# Shaping a minibinder for ribosomal protein uL30

The target is uL30, a protein of the bacterial large ribosomal subunit. The site consists mainly of two loops, bordered by helix and strand residues, and it mixes exposed isoleucines and glycines with positively charged side chains.

Target sequence: MADKQVRVTQVKSSIGSKPKAKGTLRALGLGRIGKTHVLPDTRDVRGMINRVPHLIEVEEIVEGQNG

Starting binder, 94 residues: SKKKIKKAFKKLEKILKRVLRLVKKGKLTEKRQKKIFKEFKEILKILKDEFGEDYEEYEYEGYFKDKNLSEKERIKYAILEIEDIKKYIEEKVQ

Computed backbone of the complex, before any changes:
Amino acid sequence: MADKQVRVTQVKSSIGSKPKAKGTLRALGLGRIGKTHVLPDTRDVRGMINRVPHLIEVEEIVEGQNG
Amino acid sequence: SKKKIKKAFKKLEKILKRVLRLVKKGKLTEKRQKKIFKEFKEILKILKDEFGEDYEEYEYEGYFKDKNLSEKERIKYAILEIEDIKKYIEEKVQ
């Protein structure tokens, strides 16, 4: 199975977001603008990303291409 | 109240102008950053009291203490946060 990862970066404030969205950001390892975190590219992670797509940027990381 | 929210918005505008001016002049010292953060915390408290905004103070401390980021990056991100909060307040008082 390929070891795919994603890098998520918070690019917008969570101010005014619903508690569930704020909790999702924390589960992704974020919480403020500029935080970044590398996570496995799994269905669960993609589900979290899809809850807060307006607050984060996602960069896909493929093993061997990123060194 | 509406009076407290207007005061918070005006304070936030002043903070943003001060940060931008001090960055442009190269005079945003650590002492001035701490003072600005203290004022910023007062504004966040008003948002919590008036709008029920849930926030964690330690998250915002990272704009001034995160050793994984350069000072320039921390200040850039703090400015973006302030701009987003200002927009949030504008939408709430409409």
């Amino acid at each position: 199975m390929a070891d795919k990862q994603v890098r998520v970066t918070q690019v917008k404030s969570s101010i005014g977001s619903k508690p569930k969205a704020k909790g999702t950001l924390r589960a992704l390892g974020l919480g403020r603008i500029g935080k970044t975190h590398v996570l496995p590219d799994t269905r669960d992670v993609r589900g979290m990303i899809n809850r807060v797509p307006h607050l984060i940027e996602v960069e896909e990381i493929v093993e061997g291409q990123n060194g | 109240s509406k009076k407290k929210i207007k005061k918070a918005f005006k304070k936030l505008e002043k903070i943003l102008k001060r940060v931008l001016r001090l960055v442009k002049k190269g005079k945003l010292t650590e002492k001035r950053q701490k003072k600005i953060f203290k004022e910023f915390k007062e504004i966040l408290k008003i948002l919590k009291d008036e709008f029920g905004e849930d926030y964690e103070e330690y998250e915002y401390e990272g704009y001034f203490k995160d050793k994984n980021l350069s000072e320039k990056e921390r200040i850039k991100y703090a400015i973006l946060e302030i701009e987003d909060i200002k927009k949030y307040i504008e939408e709430k008082v409409q």

One target loop runs from S13 to G16 and the other from L30 to I33, with K22 and R26 in helical structure and G34 and K35 on a strand. All structures and changes in binding described here are computed, not measured. Each candidate makes one or more replacements in the current lead, the best design so far, and is compared with it.

## 1. E53L

Binder loop residue E53 rests against target I15, hydrogen-bonds to the G16 backbone and forms a salt bridge with K22. What does E53L do to binding?

Result: It greatly impairs predicted binding. No reliable bound arrangement emerges, probably because leucine can supply neither the hydrogen bond nor the charge pairing.

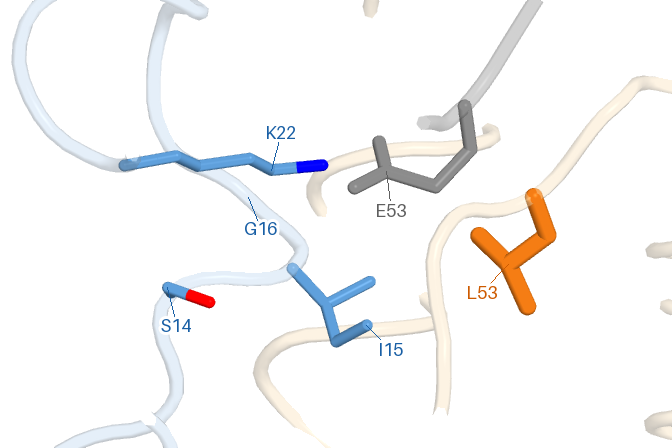
E53L near target S14, I15, G16 and K22, with the old side chain gray, the new one orange and target residues blue. Only one of the repeated predictions is pictured each time, with dashes for its possible hydrogen bonds; the text goes by what most predictions agree on, which may be fewer bonds.

## 2. E90K

E90, in binder helix 4, has no steady target contact. Does E90K leave binding intact?

Result: Yes, predicted binding is essentially untouched, and the lead stays. Lysine also finds no partner, which may explain why either charge serves.

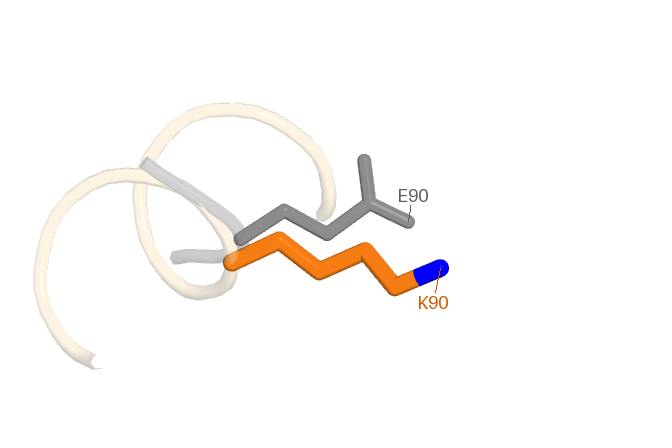
E90K, with no target residue close enough to show.

## 3. F51A

F51, in binder helix 2, makes no lasting contact with the target. How would F51A change the binder's engagement?

Result: It sharply weakens modelled engagement, leaving the binder's placement uncertain. Target contacts do not explain this; the ring may support the fold near the binder's E53 loop.

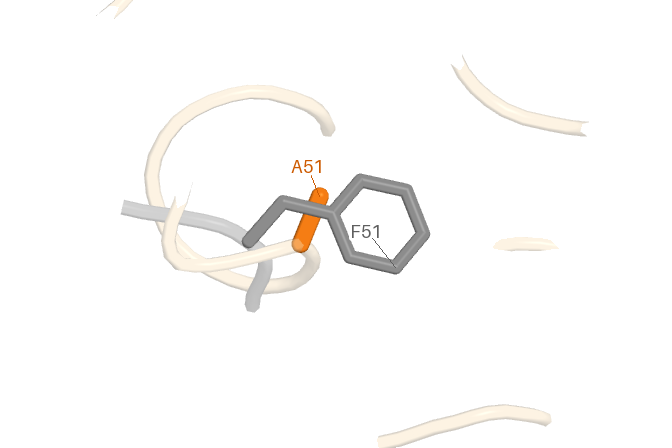
F51A overlaid on the lead's pose, with no target residue near enough to draw.

## 4. E59K

E59, in binder helix 3, forms a salt bridge with target R26. Is E59K positive, negative or null for affinity?

Result: Negative, the prediction says. The binder has no dependable position, plausibly because lysine turns attraction to a positive surface into repulsion.

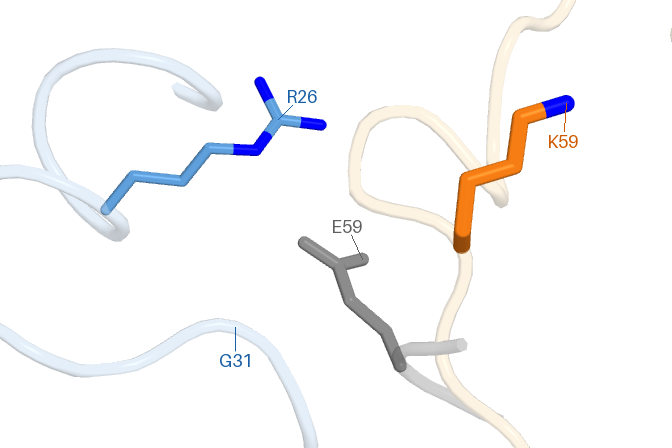
E59K overlaid on the lead's pose, beside target R26 and G31.

## 5. Y77W

Y77, in binder helix 4, lies against target I33 and G34. Does Y77W make a better, worse or equivalent binder?

Result: A far worse predicted binder, with no convincing docked structure. Tryptophan's double ring may be too bulky for this spot.

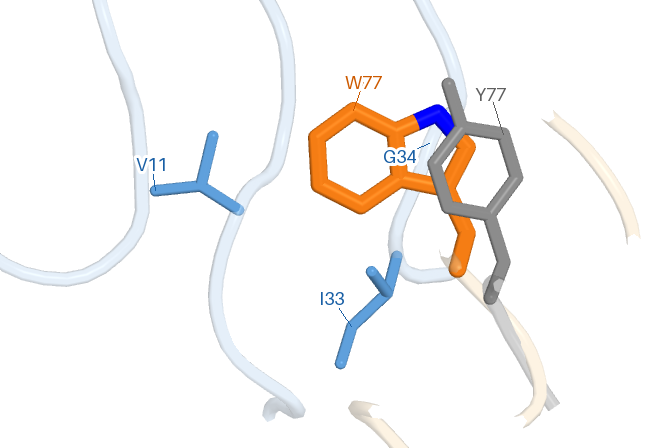
Y77W beside target V11, I33 and G34.

## 6. I5L, Y77F and D84A

Binder I5, in helix 1, has no steady target contact. In helix 4, Y77 covers target I33 and G34, while D84 touches target S13 and hydrogen-bonds to its backbone. What do I5L, Y77F and D84A together do to binding?

Result: They improve predicted binding, and this candidate becomes the current lead. L5 still has no partner, F77 keeps the ring's contacts, and A84 only grazes target S13 and I15. Binder E81 loses its packing against target S13 and I33. Shedding polar groups may make the interface cheaper to bury, but no single replacement can take the credit.

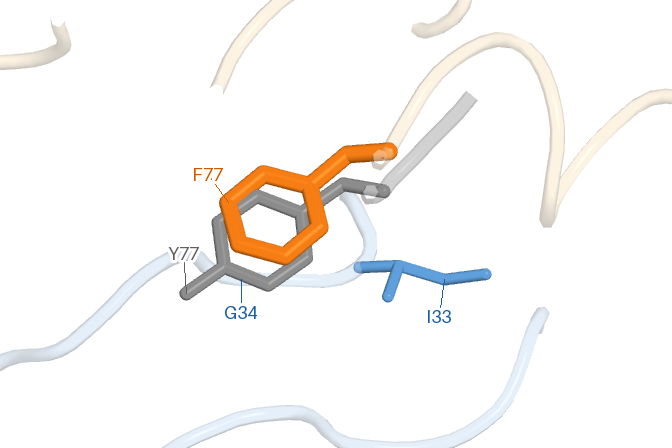
Y77F beside target I33 and G34.

## 7. Y88V

Y88, in binder helix 4, lies across target I15 and G16. Does Y88V leave binding intact?

Result: No, it impairs predicted binding. Valine keeps the contact with target I15 but loses G16, suggesting that a broad ring is needed to span both.

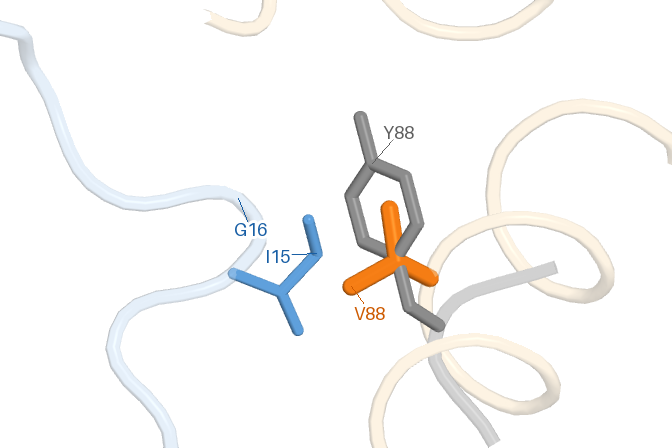
Y88V beside target I15 and G16.

## 8. E73K

E73, in binder helix 4, has no regular partner on the target. How would E73K change engagement?

Result: It strengthens modelled engagement and is carried forward. K73 makes no steady contact either, but binder E59 gains salt bridges with target R32 and K35, while binder Y55 loses its packing against target I15. The benefit appears indirect, perhaps from a changed charge balance within the binder.

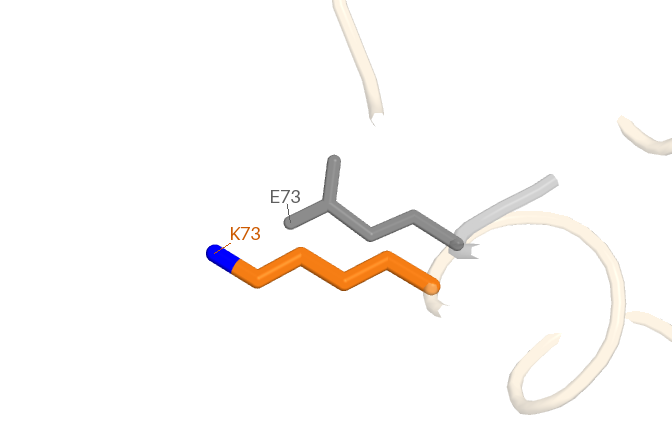
E73K, with no target residue within drawing distance.

## 9. A84S

A84, in binder helix 4, lightly brushes target S13 and I15. Is A84S positive, negative or null for affinity?

Result: Strongly negative, as computed. Serine skims target S13, I15 and I33, and binder D66 gains packing against target R32. However, the salt bridges from binder E56 to target R26 and from binder E59 to target R32 and K35 disappear. A poorly satisfied hydroxyl may unsettle the wider interface.

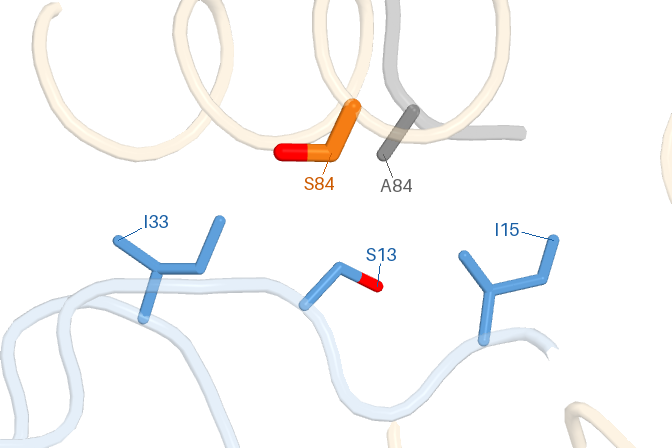
A84S beside target S13, I15 and I33.

## 10. D66E, E81Q and Y88V

Binder loop residue D66 pairs with target R32. In helix 4, E81 hydrogen-bonds to target S13, and Y88 covers target I15 and G16. Do D66E, E81Q and Y88V make a better, worse or equivalent binder?

Result: A far worse predicted binder, which cannot be placed reliably. Y88V alone costs less in an earlier lead, so the other replacements probably contribute, though their shares are unknown.

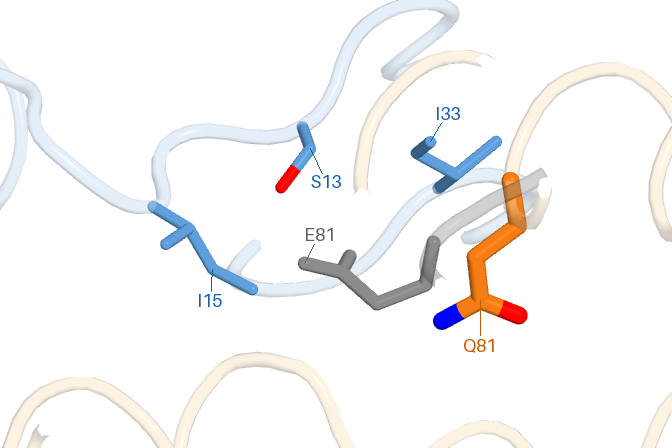
E81Q beside target S13, I15 and I33.

## 11. Y88N

The ring of binder Y88 contacts target I15 and G16. What does Y88N do to binding?

Result: It severely impairs predicted binding, and no trustworthy complex emerges. Small, polar asparagine probably lacks both tyrosine's reach and the nonpolar contact that valine preserves.

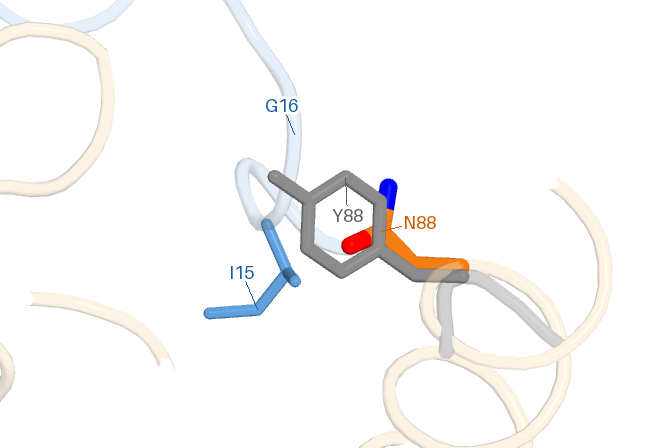
Y88N beside target I15 and G16.

## 12. E81A

E81 reaches from binder helix 4 to hydrogen-bond with target S13. Does E81A leave binding intact?

Result: No, predicted binding falls steeply. Alanine only grazes target I33, and the binder shifts. Binder E53 loses its hold on target I15 and G16, and binder E59 leaves target G31. The hydrogen bond seems to help align the whole interface.

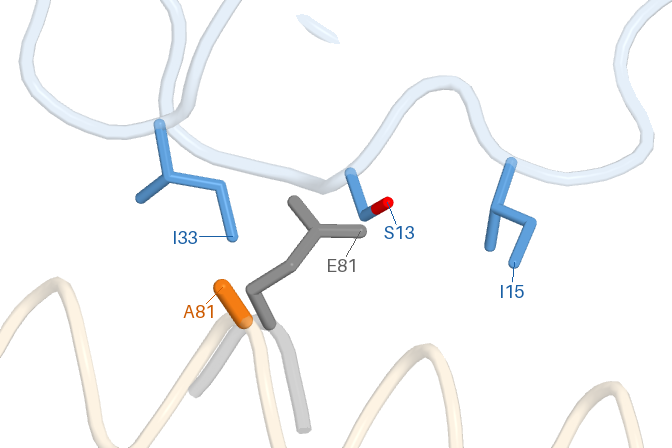
E81A beside target S13, I15 and I33.

## 13. D66Q

D66, in a binder loop, forms a salt bridge with target R32. How would D66Q change engagement?

Result: It greatly weakens modelled engagement. Glutamine merely brushes target R32 and G34. Binder E81 gains packing against target I33, but binder D54 loses its backbone hydrogen bond to target K22, and binder E59 its contact with target G31. A neutral amide cannot replace the salt bridge, and its extra length may also fit poorly.

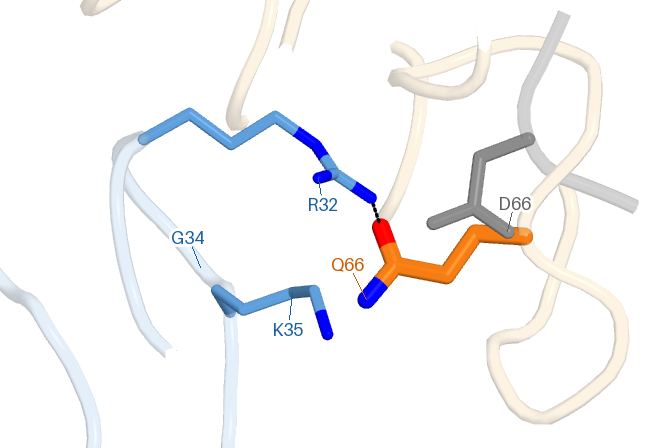
D66Q beside target R32, G34 and K35.

## 14. E30K

E30, in binder helix 2, lacks any stable target contact. Is E30K positive, negative or null for affinity?

Result: Null, by prediction, so the lead is unchanged. Lysine likewise has no target partner, and charge here seems to matter little.

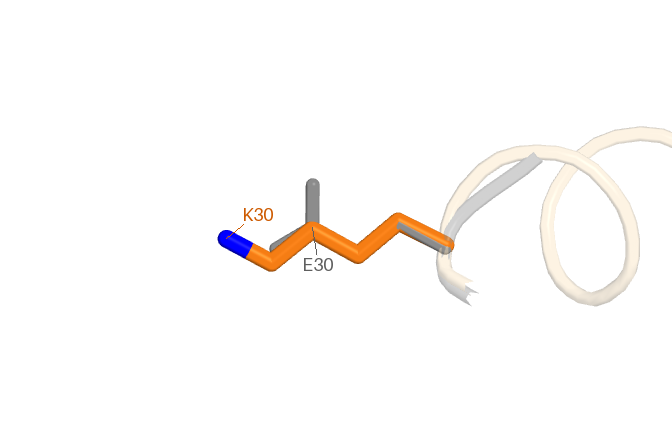
E30K, with no target residue near enough to appear.

## 15. E81P

Binder E81 makes its hydrogen bond to target S13 from within helix 4. Does E81P give a better, worse or equivalent binder?

Result: A far worse predicted binder, with no settled placement. Like alanine, proline cannot make that bond, and it may also distort the helix.

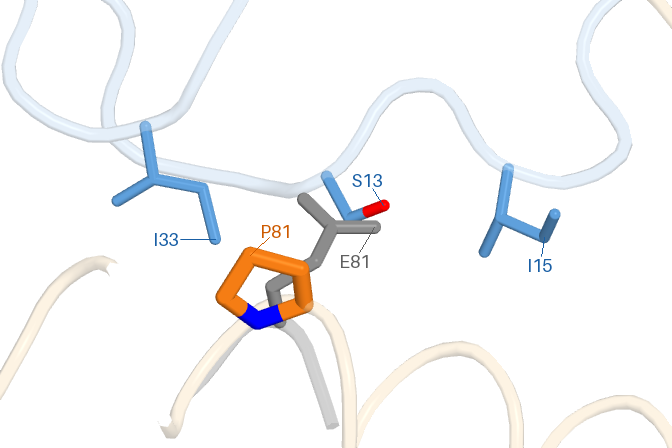
E81P overlaid on the lead's pose, beside target S13, I15 and I33.

## 16. F77W, A84H and Y88I

Along binder helix 4, F77 meets target I33 and G34, A84 grazes target S13 and I15, and Y88 covers target I15 and G16. What do F77W, A84H and Y88I do to binding?

Result: They greatly impair predicted binding and leave the bound arrangement unresolved. Crowding at 77 and 84 and lost reach at 88 are all plausible, but this candidate cannot separate them.

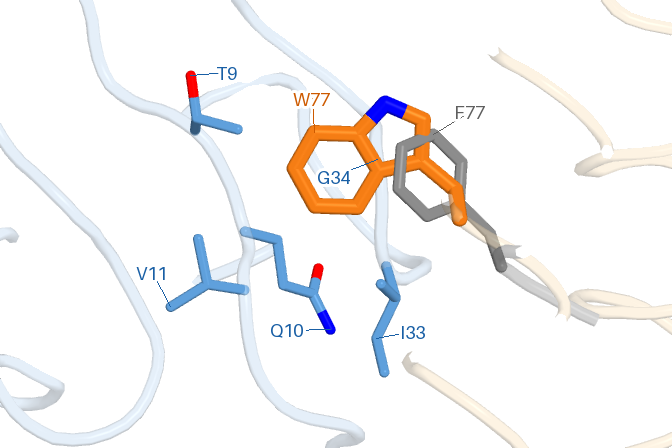
F77W beside target T9, Q10, V11, I33 and G34.

## 17. F40L

F40, in binder helix 2, has no steady contact with the target. Does F40L leave binding intact?

Result: Yes, and it improves predicted binding, making this the current lead. Leucine has no target partner either, so contacts do not explain the gain. It may suit the binder's internal packing better.

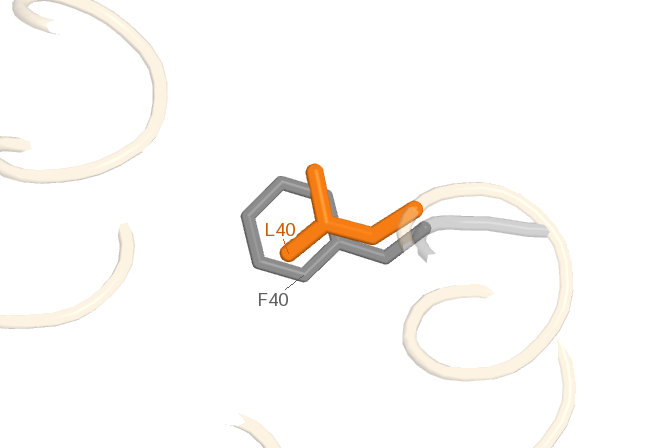
F40L, with no target residue close enough to draw.

## 18. F9K

F9, in binder helix 1, makes no persistent target contact. How would F9K change engagement?

Result: Modelled engagement is about the same, and the replacement is not kept. Lysine also stays off the target, and the ring appears dispensable.

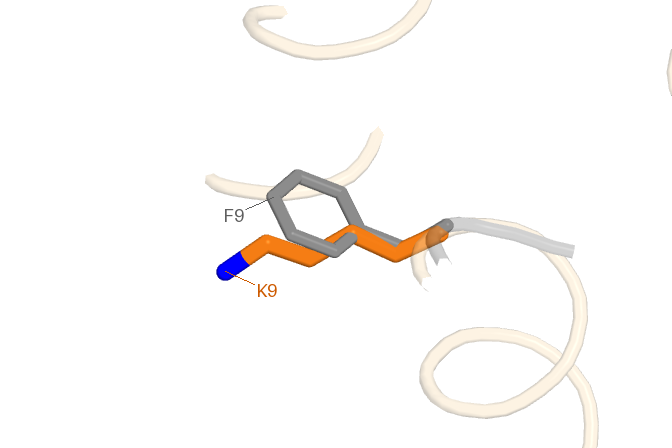
F9K, with no target residue in drawing range.

## 19. I15V, Y60I and E90K

The binder's own I15, in helix 1, and E90, in helix 4, have no steady target contacts, while Y60, in helix 3, just brushes the target's I15. Are I15V, Y60I and E90K together positive, negative or null for affinity?

Result: Null, as computed, so the lead stands. None of the new side chains holds a target contact, suggesting that the light touch of binder Y60 adds little.

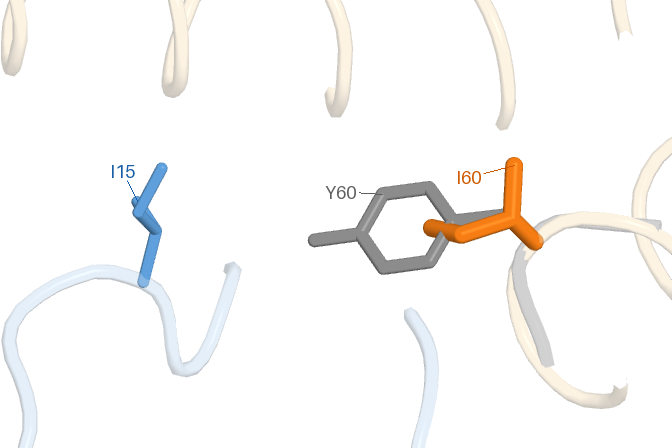
Y60I beside target I15.

## The resulting design

The best design is candidate 17, which carries I5L, F40L, E73K, Y77F and D84A. It is predicted to bind far better than the start, and its interface is modelled with confidence.

Final sequence: SKKKLKKAFKKLEKILKRVLRLVKKGKLTEKRQKKIFKELKEILKILKDEFGEDYEEYEYEGYFKDKNLSEKKRIKFAILEIEAIKKYIEEKVQ

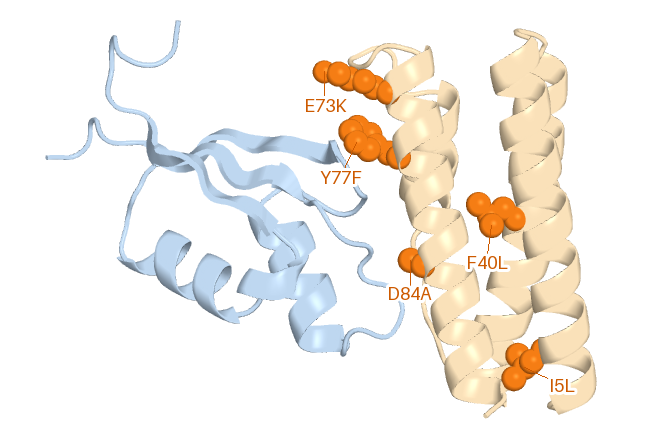
The final complex, with the target pale blue, the binder pale orange and side chains that differ from the start as orange spheres.

## What this target wants from a binder

The predictions favor acidic side chains facing the target's positive charges. Binder E53 pairs with target K22, E56 with R26, E59 with R32 and K35, and D66 with R32. Hydrogen bonds appear to set the alignment, running from binder E81 to target S13, E53 to the G16 backbone, Y63 to the I33 backbone, and the D54 backbone to K22.

They also favor well-sized nonpolar cover for both target loops. Binder Y63, F77 and L80 gather around target I33, while binder Y88 spans target I15 and G16. A single aromatic ring suits binder position 77, tyrosine suits 88, and alanine fares much better than serine at 84.

In the binder, the predictions argue against removing the acids at 53, 59, 66 or 81, placing tryptophan at 77, shortening Y88 or trimming F51 to alanine. Positions without target contacts still deserve attention, since lysine at 73 and leucine at 40 each improve predicted binding.